Designing a nanobody against an archaeal methyltransferase

The target is putative ribosomal RNA large subunit methyltransferase H from Archaea, possibly one domain of it.

Target sequence: MYMGRIIVHLHGRPSDKKMAGLIEDYSSRLKSKVKIEIHNSKLSTEDYISKLPENTILLDEGGEMMSSFEFSKRFEEWVIQTEDTNLAIGPADGFSKGHNHRTISLSPMTFPHELAAVMLIEQLYRSYEISRGSSYHRA

Starting nanobody, numbered sequentially: QVQLQESGGGLVQAGGSLRLSCAASGNTFSILIMGWYRQAPGKEREFVAGIARRVTKYADSVKGRFTISRDNAKNTVYLQMNSLKPEDTAVYYCAAQGFGEEGAYWGQGTQVTVSS

Folding the sequences together gives this model.
Amino acid sequence: MYMGRIIVHLHGRPSDKKMAGLIEDYSSRLKSKVKIEIHNSKLSTEDYISKLPENTILLDEGGEMMSSFEFSKRFEEWVIQTEDTNLAIGPADGFSKGHNHRTISLSPMTFPHELAAVMLIEQLYRSYEISRGSSYHRA
Amino acid sequence: QVQLQESGGGLVQAGGSLRLSCAASGNTFSILIMGWYRQAPGKEREFVAGIARRVTKYADSVKGRFTISRDNAKNTVYLQMNSLKPEDTAVYYCAAQGFGEEGAYWGQGTQVTVSS
């Protein structure tokens, strides 16, 4: 019956004021539907990964690439289930090899991790608007 | 808020088919998921099938026999029930839920009776 939440994990609080502002803007539009979880910025990449739930999907440019249309379908798969979905943005240096998590990519290009967080949260908002048939997407 | 109206229930022989409909009205733009639940006498209400815009989910007991679909222009969700069995006998309820809402909107239910 109940939809699971989507939890976005960040390694450290965003330090760039413009990126932090965009993250807050899009996440506030999503209210309690998407939660931001801030982890200690001093954690090593390995320790950060170890604190994530086992089923967490990592955002990595080498992961499964997807368009906004494909991402919005993935979003529907996440919200129709009752379990929470965990998505993680890596530290500034990215994720190391050797983990057993699934990975997805919004783009094959490399972006600063704070901009990647903005992009992810905007795509979650866009997916929500697409799924309810709103005019936000202008299609 | 949102009102749900089920239709299409009835009596059918084992092996037969029925198609249930659920028309939604009111503030339907807030709805992300619609679905079907069922309740047999003396049992708890159980999930049957759910649908988002493009994605579906089914209970294991109905997988391969039931198909959920949606007509967005009519704000209507359908449940095609094939190869019906006596254990499918229940009141079938339509449900709708918005993203992050604690509760669901419910229809009044429609009776499905499968005779052996």

All structures and outcomes here come from computed predictions, not from measurements of binding.

1. What happens when the binder takes L32I+E101D, in CDR1 and CDR3? Result: the pair is predicted to bind better and becomes the reference. Binder L32 lay against target M3 and S131, whereas I32 rests against the target's helical Y128, S131 and R132. Binder E101 had no stable partner, and D101 only grazes target K31 and S32. The gain comes even though binder R54 loses its salt bridge to target E76. A better fit of the branched isoleucine is a plausible cause, but the two mutations are not separated.

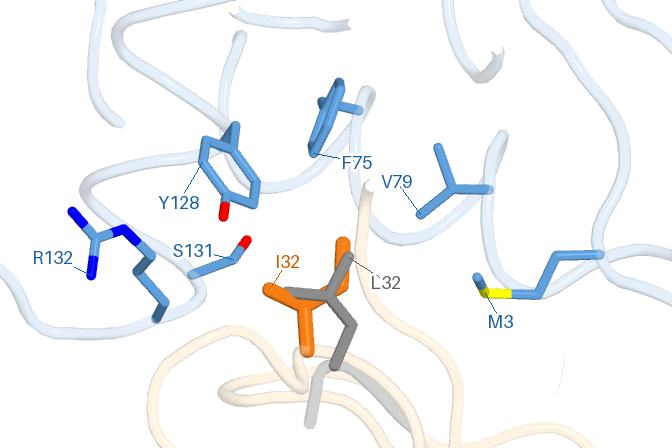
L32I among target M3, Y128, S131 and R132, with the old side chain gray, the new one orange and target residues blue. Each close-up shows one of several predicted models, with close polar atoms joined by dashes; some don't hold up in repeat predictions, and the text doesn't count them.

2. Can the same CDR1 site hold a positive charge, with I32R? Result: the design ranks far lower, and I32 stays. The arginine gives up isoleucine's contacts with target Y128 and S131 and brings its charge close to target R132. Repulsion and lost nonpolar contact probably both contribute. Binder R54 recovers its salt bridge to target E76, which does not rescue the design.

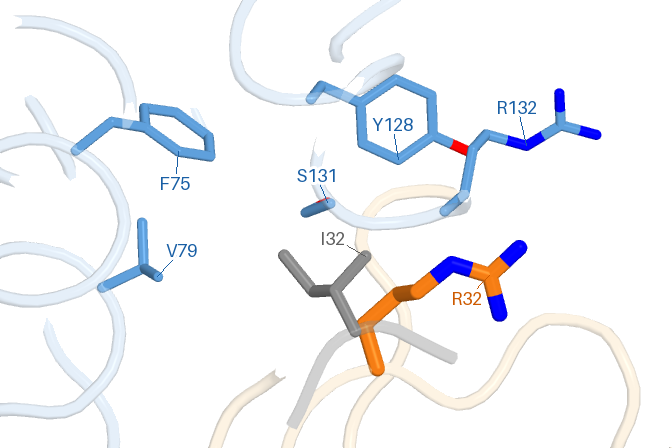
I32R beside target Y128, S131 and R132.

3. What about I33D+R54I, which adds an acid to CDR1 and removes a base from CDR2? Result: the ranking is essentially unchanged, and neither mutation is kept. Binder I33 touched target M3, V79 and I80; D33 retains I80 and forms a salt bridge with target K33. Meanwhile, I54 keeps a backbone hydrogen bond to target E76 but loses arginine's hydrogen bonds to target F69 and S72. A gain at one site may cancel a loss at the other, though this round cannot establish that.

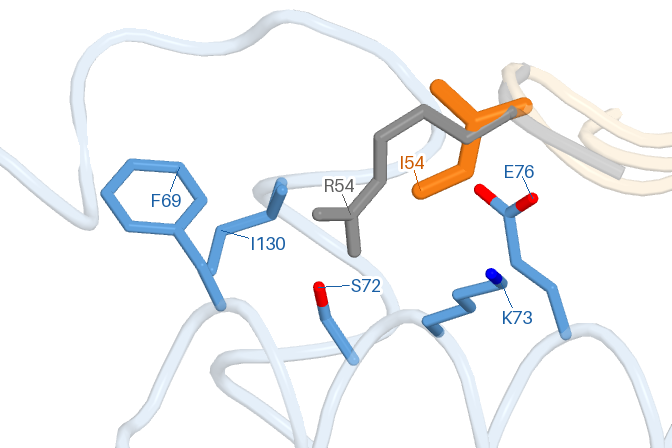
R54I near target F69, S72, K73 and E76.

4. How does a smaller, polar branched residue fare in CDR1, with I32T? Result: it is predicted to bind worse, so the reference stands. Where isoleucine sat against target Y128, S131 and R132, threonine only brushes the first two. It shares isoleucine's branching near the backbone, which suggests that the site also needs nonpolar bulk.

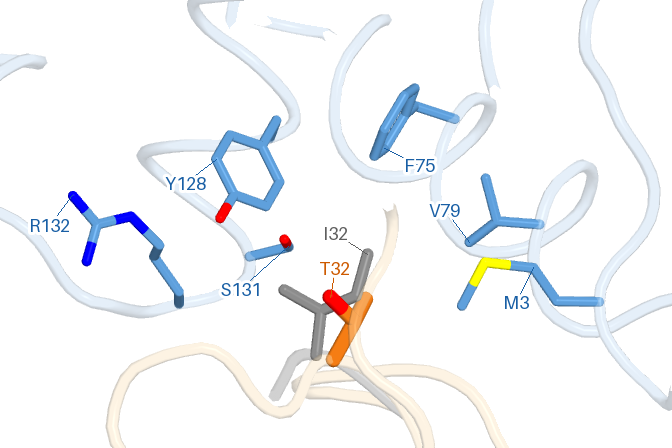
I32T with target Y128, S131 and R132.

5. What follows from I31L+A52P, in CDR1 and CDR2? Result: the pair is computed to be strongly unfavorable and is dropped. In the reference, binder I31 just reaches target R132 and binder A52 lies against target E76. The variant cannot be placed reliably on the target, so there are no new contacts to interpret. Proline might distort CDR2, but either mutation could be responsible.

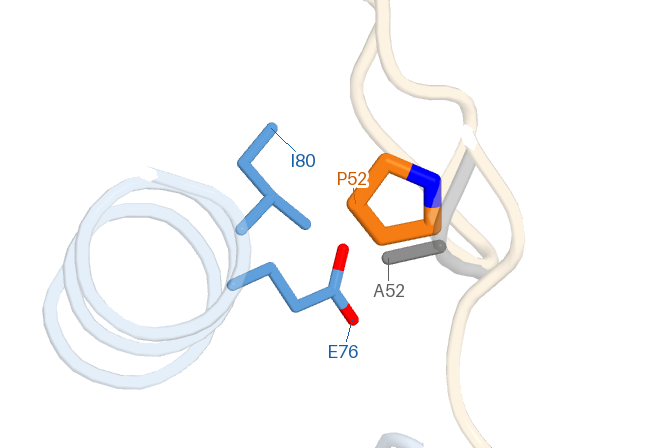
A52P near target E76 and I80.

6. Does an aromatic ring suit CDR2, with V55Y? Result: this design ranks far below the reference, and valine remains. Binder V55 nestles against K73, E76, E77 and I80 on a target helix, and its backbone hydrogen bonds to E76. With tyrosine, the prediction settles on no trustworthy arrangement. The ring may simply be too large for such a close fit.

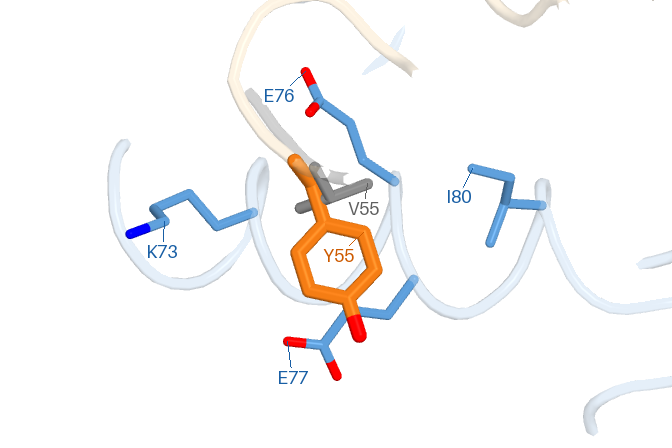
V55Y with target K73, E76, E77 and I80.

7. What if CDR1 trades a ring for a hydroxyl, with F29S? Result: predicted binding is better, and F29S joins the reference. Binder F29 made only glancing contact with target R132, whereas S29 hydrogen bonds to it through the backbone. Because the serine hydroxyl is not the partner, the benefit may come from letting the loop settle into a better position.

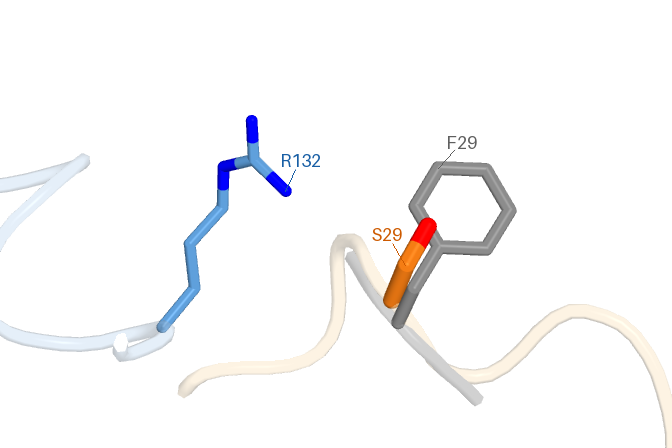
F29S beside target R132.

8. What does a small side chain in CDR3 do, with G98S? Result: the design ranks about level with the reference, which keeps glycine. Binder G98 lightly touched target M3 and K33, and serine finds no lasting partner. Elsewhere, binder R53 gains hydrogen bonds to the backbone of target I130 and S131, without a net advantage.

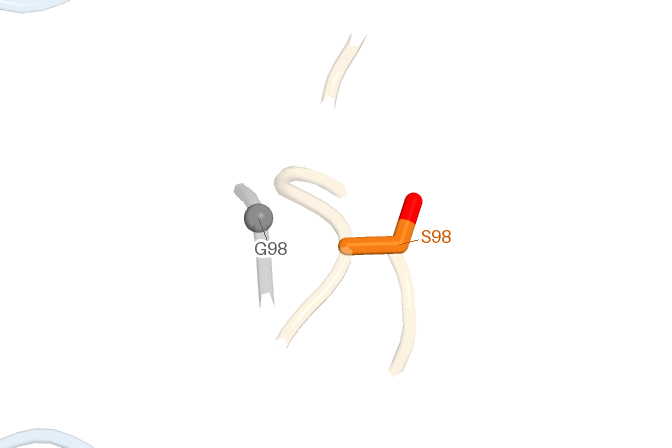
G98S, with no target residue close enough to be drawn.

9. And a nonpolar side chain further along CDR3, with G100V? Result: predicted binding hardly changes, and the mutation is left out. Glycine only skimmed target K31, while valine lies against target L30, K31 and Y128. Binder W106 also gains contact with target M1, but binder V55 loses its backbone hydrogen bond to target E76. More contact does not automatically mean a higher rank.

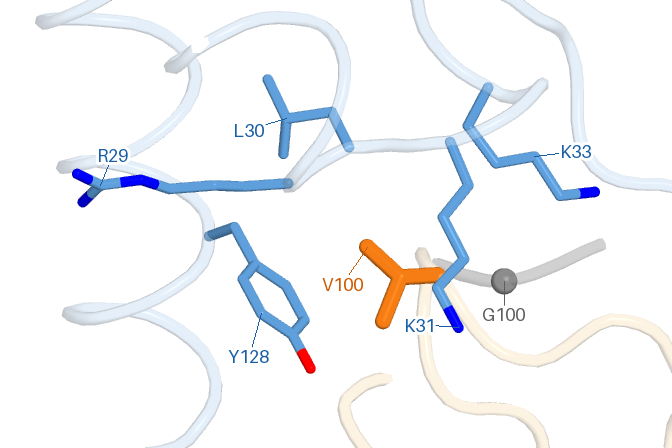
G100V near target L30, K31 and Y128.

10. What comes of removing a side chain near the start of CDR3, with Q97G? Result: the mutation is computed to be favorable and is carried forward. Glutamine rested on target M3, and glycine makes only faint contact with target M1 and M3. Its neighbors do more: binder A95 meets target M1, binder A96 forms a backbone-to-backbone hydrogen bond with M1, and the backbone of binder D101 bonds to target S32. The extra room or flexibility probably lets CDR3 approach the target's N-terminus more closely.

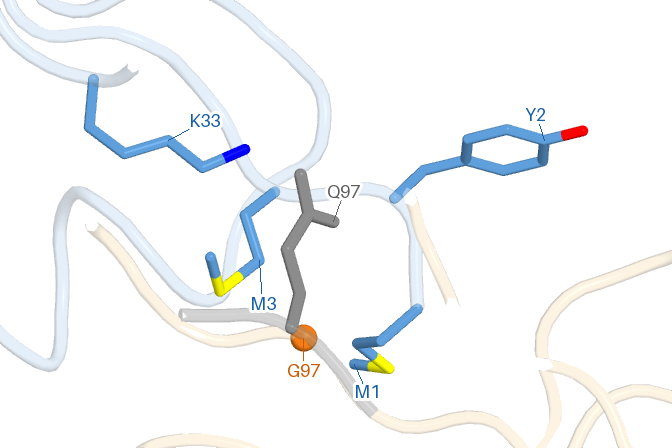
Q97G with target M1, Y2, M3 and K33.

11. How does I33D behave alone, in CDR1 of this reference? Result: it ranks higher and becomes the new reference. Isoleucine touched target M1, M3, V79 and I80. Aspartate instead forms a salt bridge with target K33 and lies against target Y2, hydrogen bonding to it through both side chain and backbone. The target's N-terminus appears to shift, as binder framework residues Y37 and F47 leave M1 and Y37 bonds to the backbone of M3. Binder S30 also gains a backbone hydrogen bond to target Y128. These polar pairings plausibly outweigh the lost nonpolar contact. In round 3, R54I may have masked the benefit, or the benefit may depend on mutations adopted since.

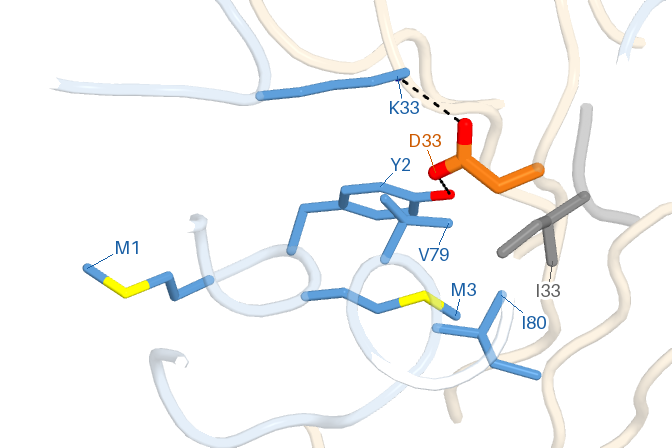
I33D among target M1, Y2, M3, K33, V79 and I80.

12. Can tyrosine stand in for arginine in CDR2, with R53Y? Result: the variant is predicted to bind much worse and is set aside. Tyrosine preserves the backbone hydrogen bond to target E76 and touches target S131 and R132, but loses arginine's hydrogen bond to the S131 backbone. Binder I32 and G98 also lose their contacts with target K33. Arginine likely suits this spot because it can donate a hydrogen bond to an exposed carbonyl at the end of a helix.

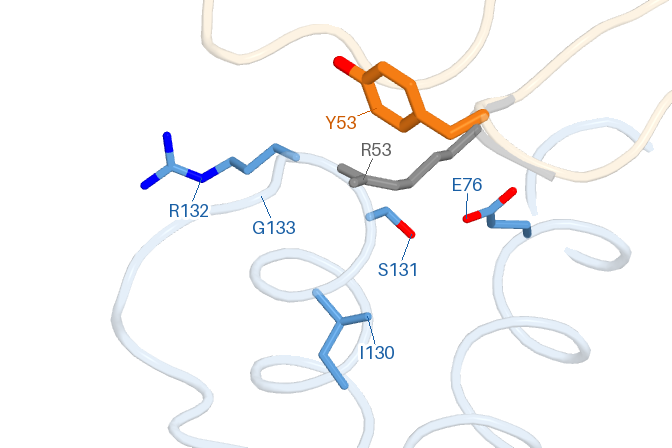
R53Y near target E76, S131 and R132.

13. What happens at the edge of the CDR3 contact, with E102L? Result: the computed effect is strongly unfavorable, so glutamate stays. Binder E102 only grazed target S32, and leucine has no consistent partner, so the local contacts do not explain the drop. The cause may be indirect, since binder D33 loses its hydrogen bonds to target Y2 and binder I32 loses touch with target K33.

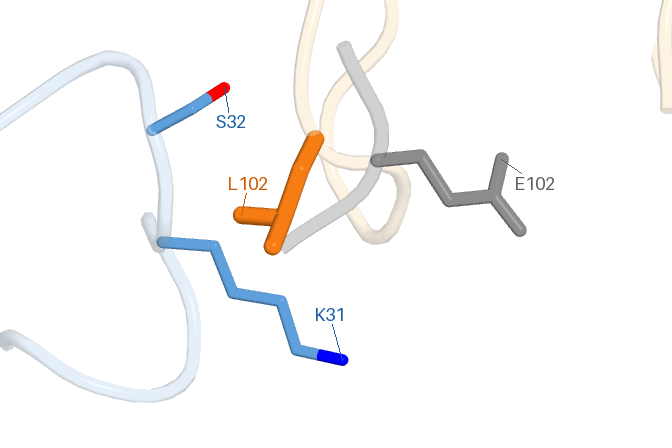
E102L near target K31 and S32.

14. What if the CDR2 arginine is removed outright, with R53G? Result: the design falls far lower in rank, and R53 is retained. Glycine loses both the contact and the hydrogen bond with target S131, and now only brushes target E76. Neighboring binder R54 also sits less closely against target S72 and E76. Together with round 12, this suggests that R53 supplies a specific bond that bulk alone cannot replace.

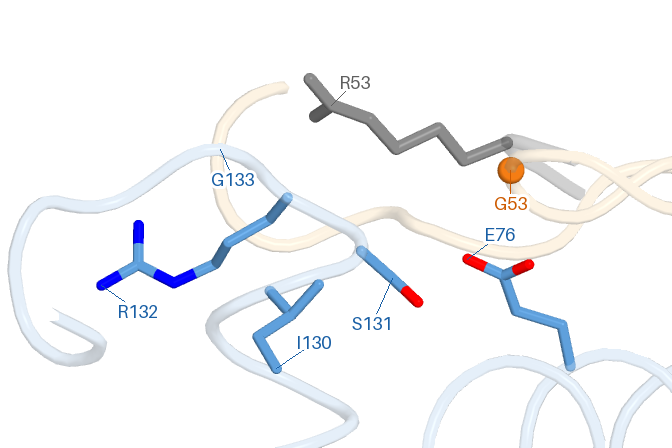
R53G with target E76, S131 and R132.

15. How do two conservative mutations in CDR1 and CDR3, I32L+G98A, compare? Result: the pair is predicted to bind far worse, leaving the reference unchanged. Leucine keeps target K33, F75 and Y128 and adds V79, but lets go of S131 and R132. The backbone of binder G98 now bonds to target S32 and K33, and A98 keeps only S32. Hydrogen bonds from binder S30 to target Y128, R53 to the backbone of target S131, and G100 to the backbone of target S32 also disappear. Position 98 may have tightened since it tolerated serine in round 8, but the two effects cannot be separated.

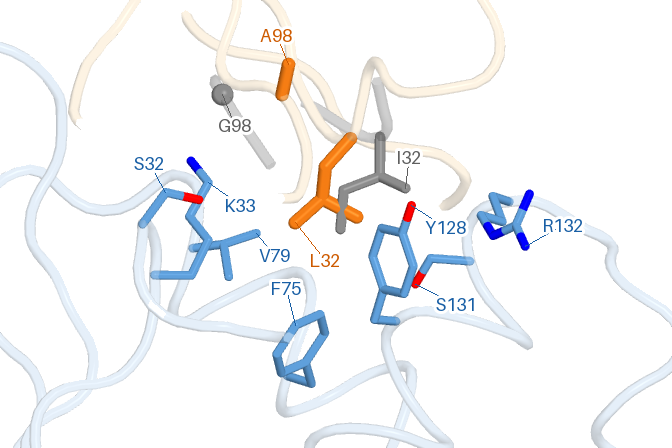
I32L+G98A with target S32, K33, V79, Y128, S131 and R132.

The best design overall comes from round 11 and carries F29S+L32I+I33D+Q97G+E101D. It ranks far higher than the start, and its interface is predicted with confidence.

Final nanobody: QVQLQESGGGLVQAGGSLRLSCAASGNTSSIIDMGWYRQAPGKEREFVAGIARRVTKYADSVKGRFTISRDNAKNTVYLQMNSLKPEDTAVYYCAAGGFGDEGAYWGQGTQVTVSS

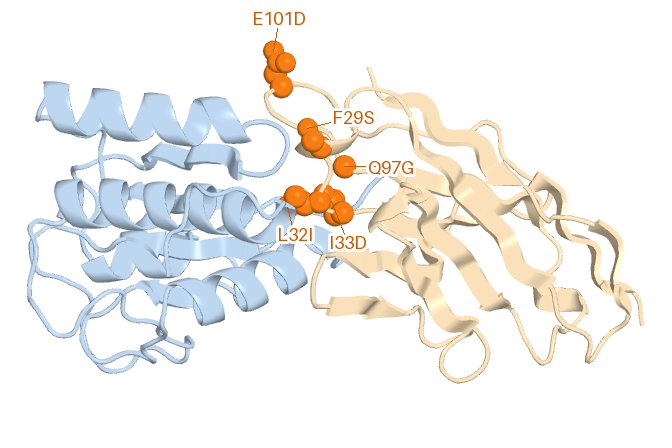
The whole final complex, with the target pale blue, the binder pale orange and the side chains that differ from the start as orange spheres.

What does this target want from a binder? In CDR1, the predictions favor isoleucine at 32 against target F75, Y128, S131 and R132, aspartate at 33 to pair with target K33 and Y2, and serine over phenylalanine at 29. In CDR2, they favor arginine at 53 to reach the backbone of target S131 and compact valine at 55 against the helix from target K73 to I80. Binder R54 bonds to target F69, S72 and E76, though it is never varied alone.

In CDR3, the predictions favor glycine at 97. The binder's backbone at 97, 98 and 100 bonds to target Y2 and K31 through K33, while framework Y37, F47 and W106 cradle target Y2 and M3. Extra side chains at 98 or 100 bring no predicted gain. The predictions argue against a positive charge or a small polar residue at binder position 32, tyrosine or glycine at 53, a large ring at 55 and leucine in place of E102, as well as the pairs I31L+A52P and I32L+G98A.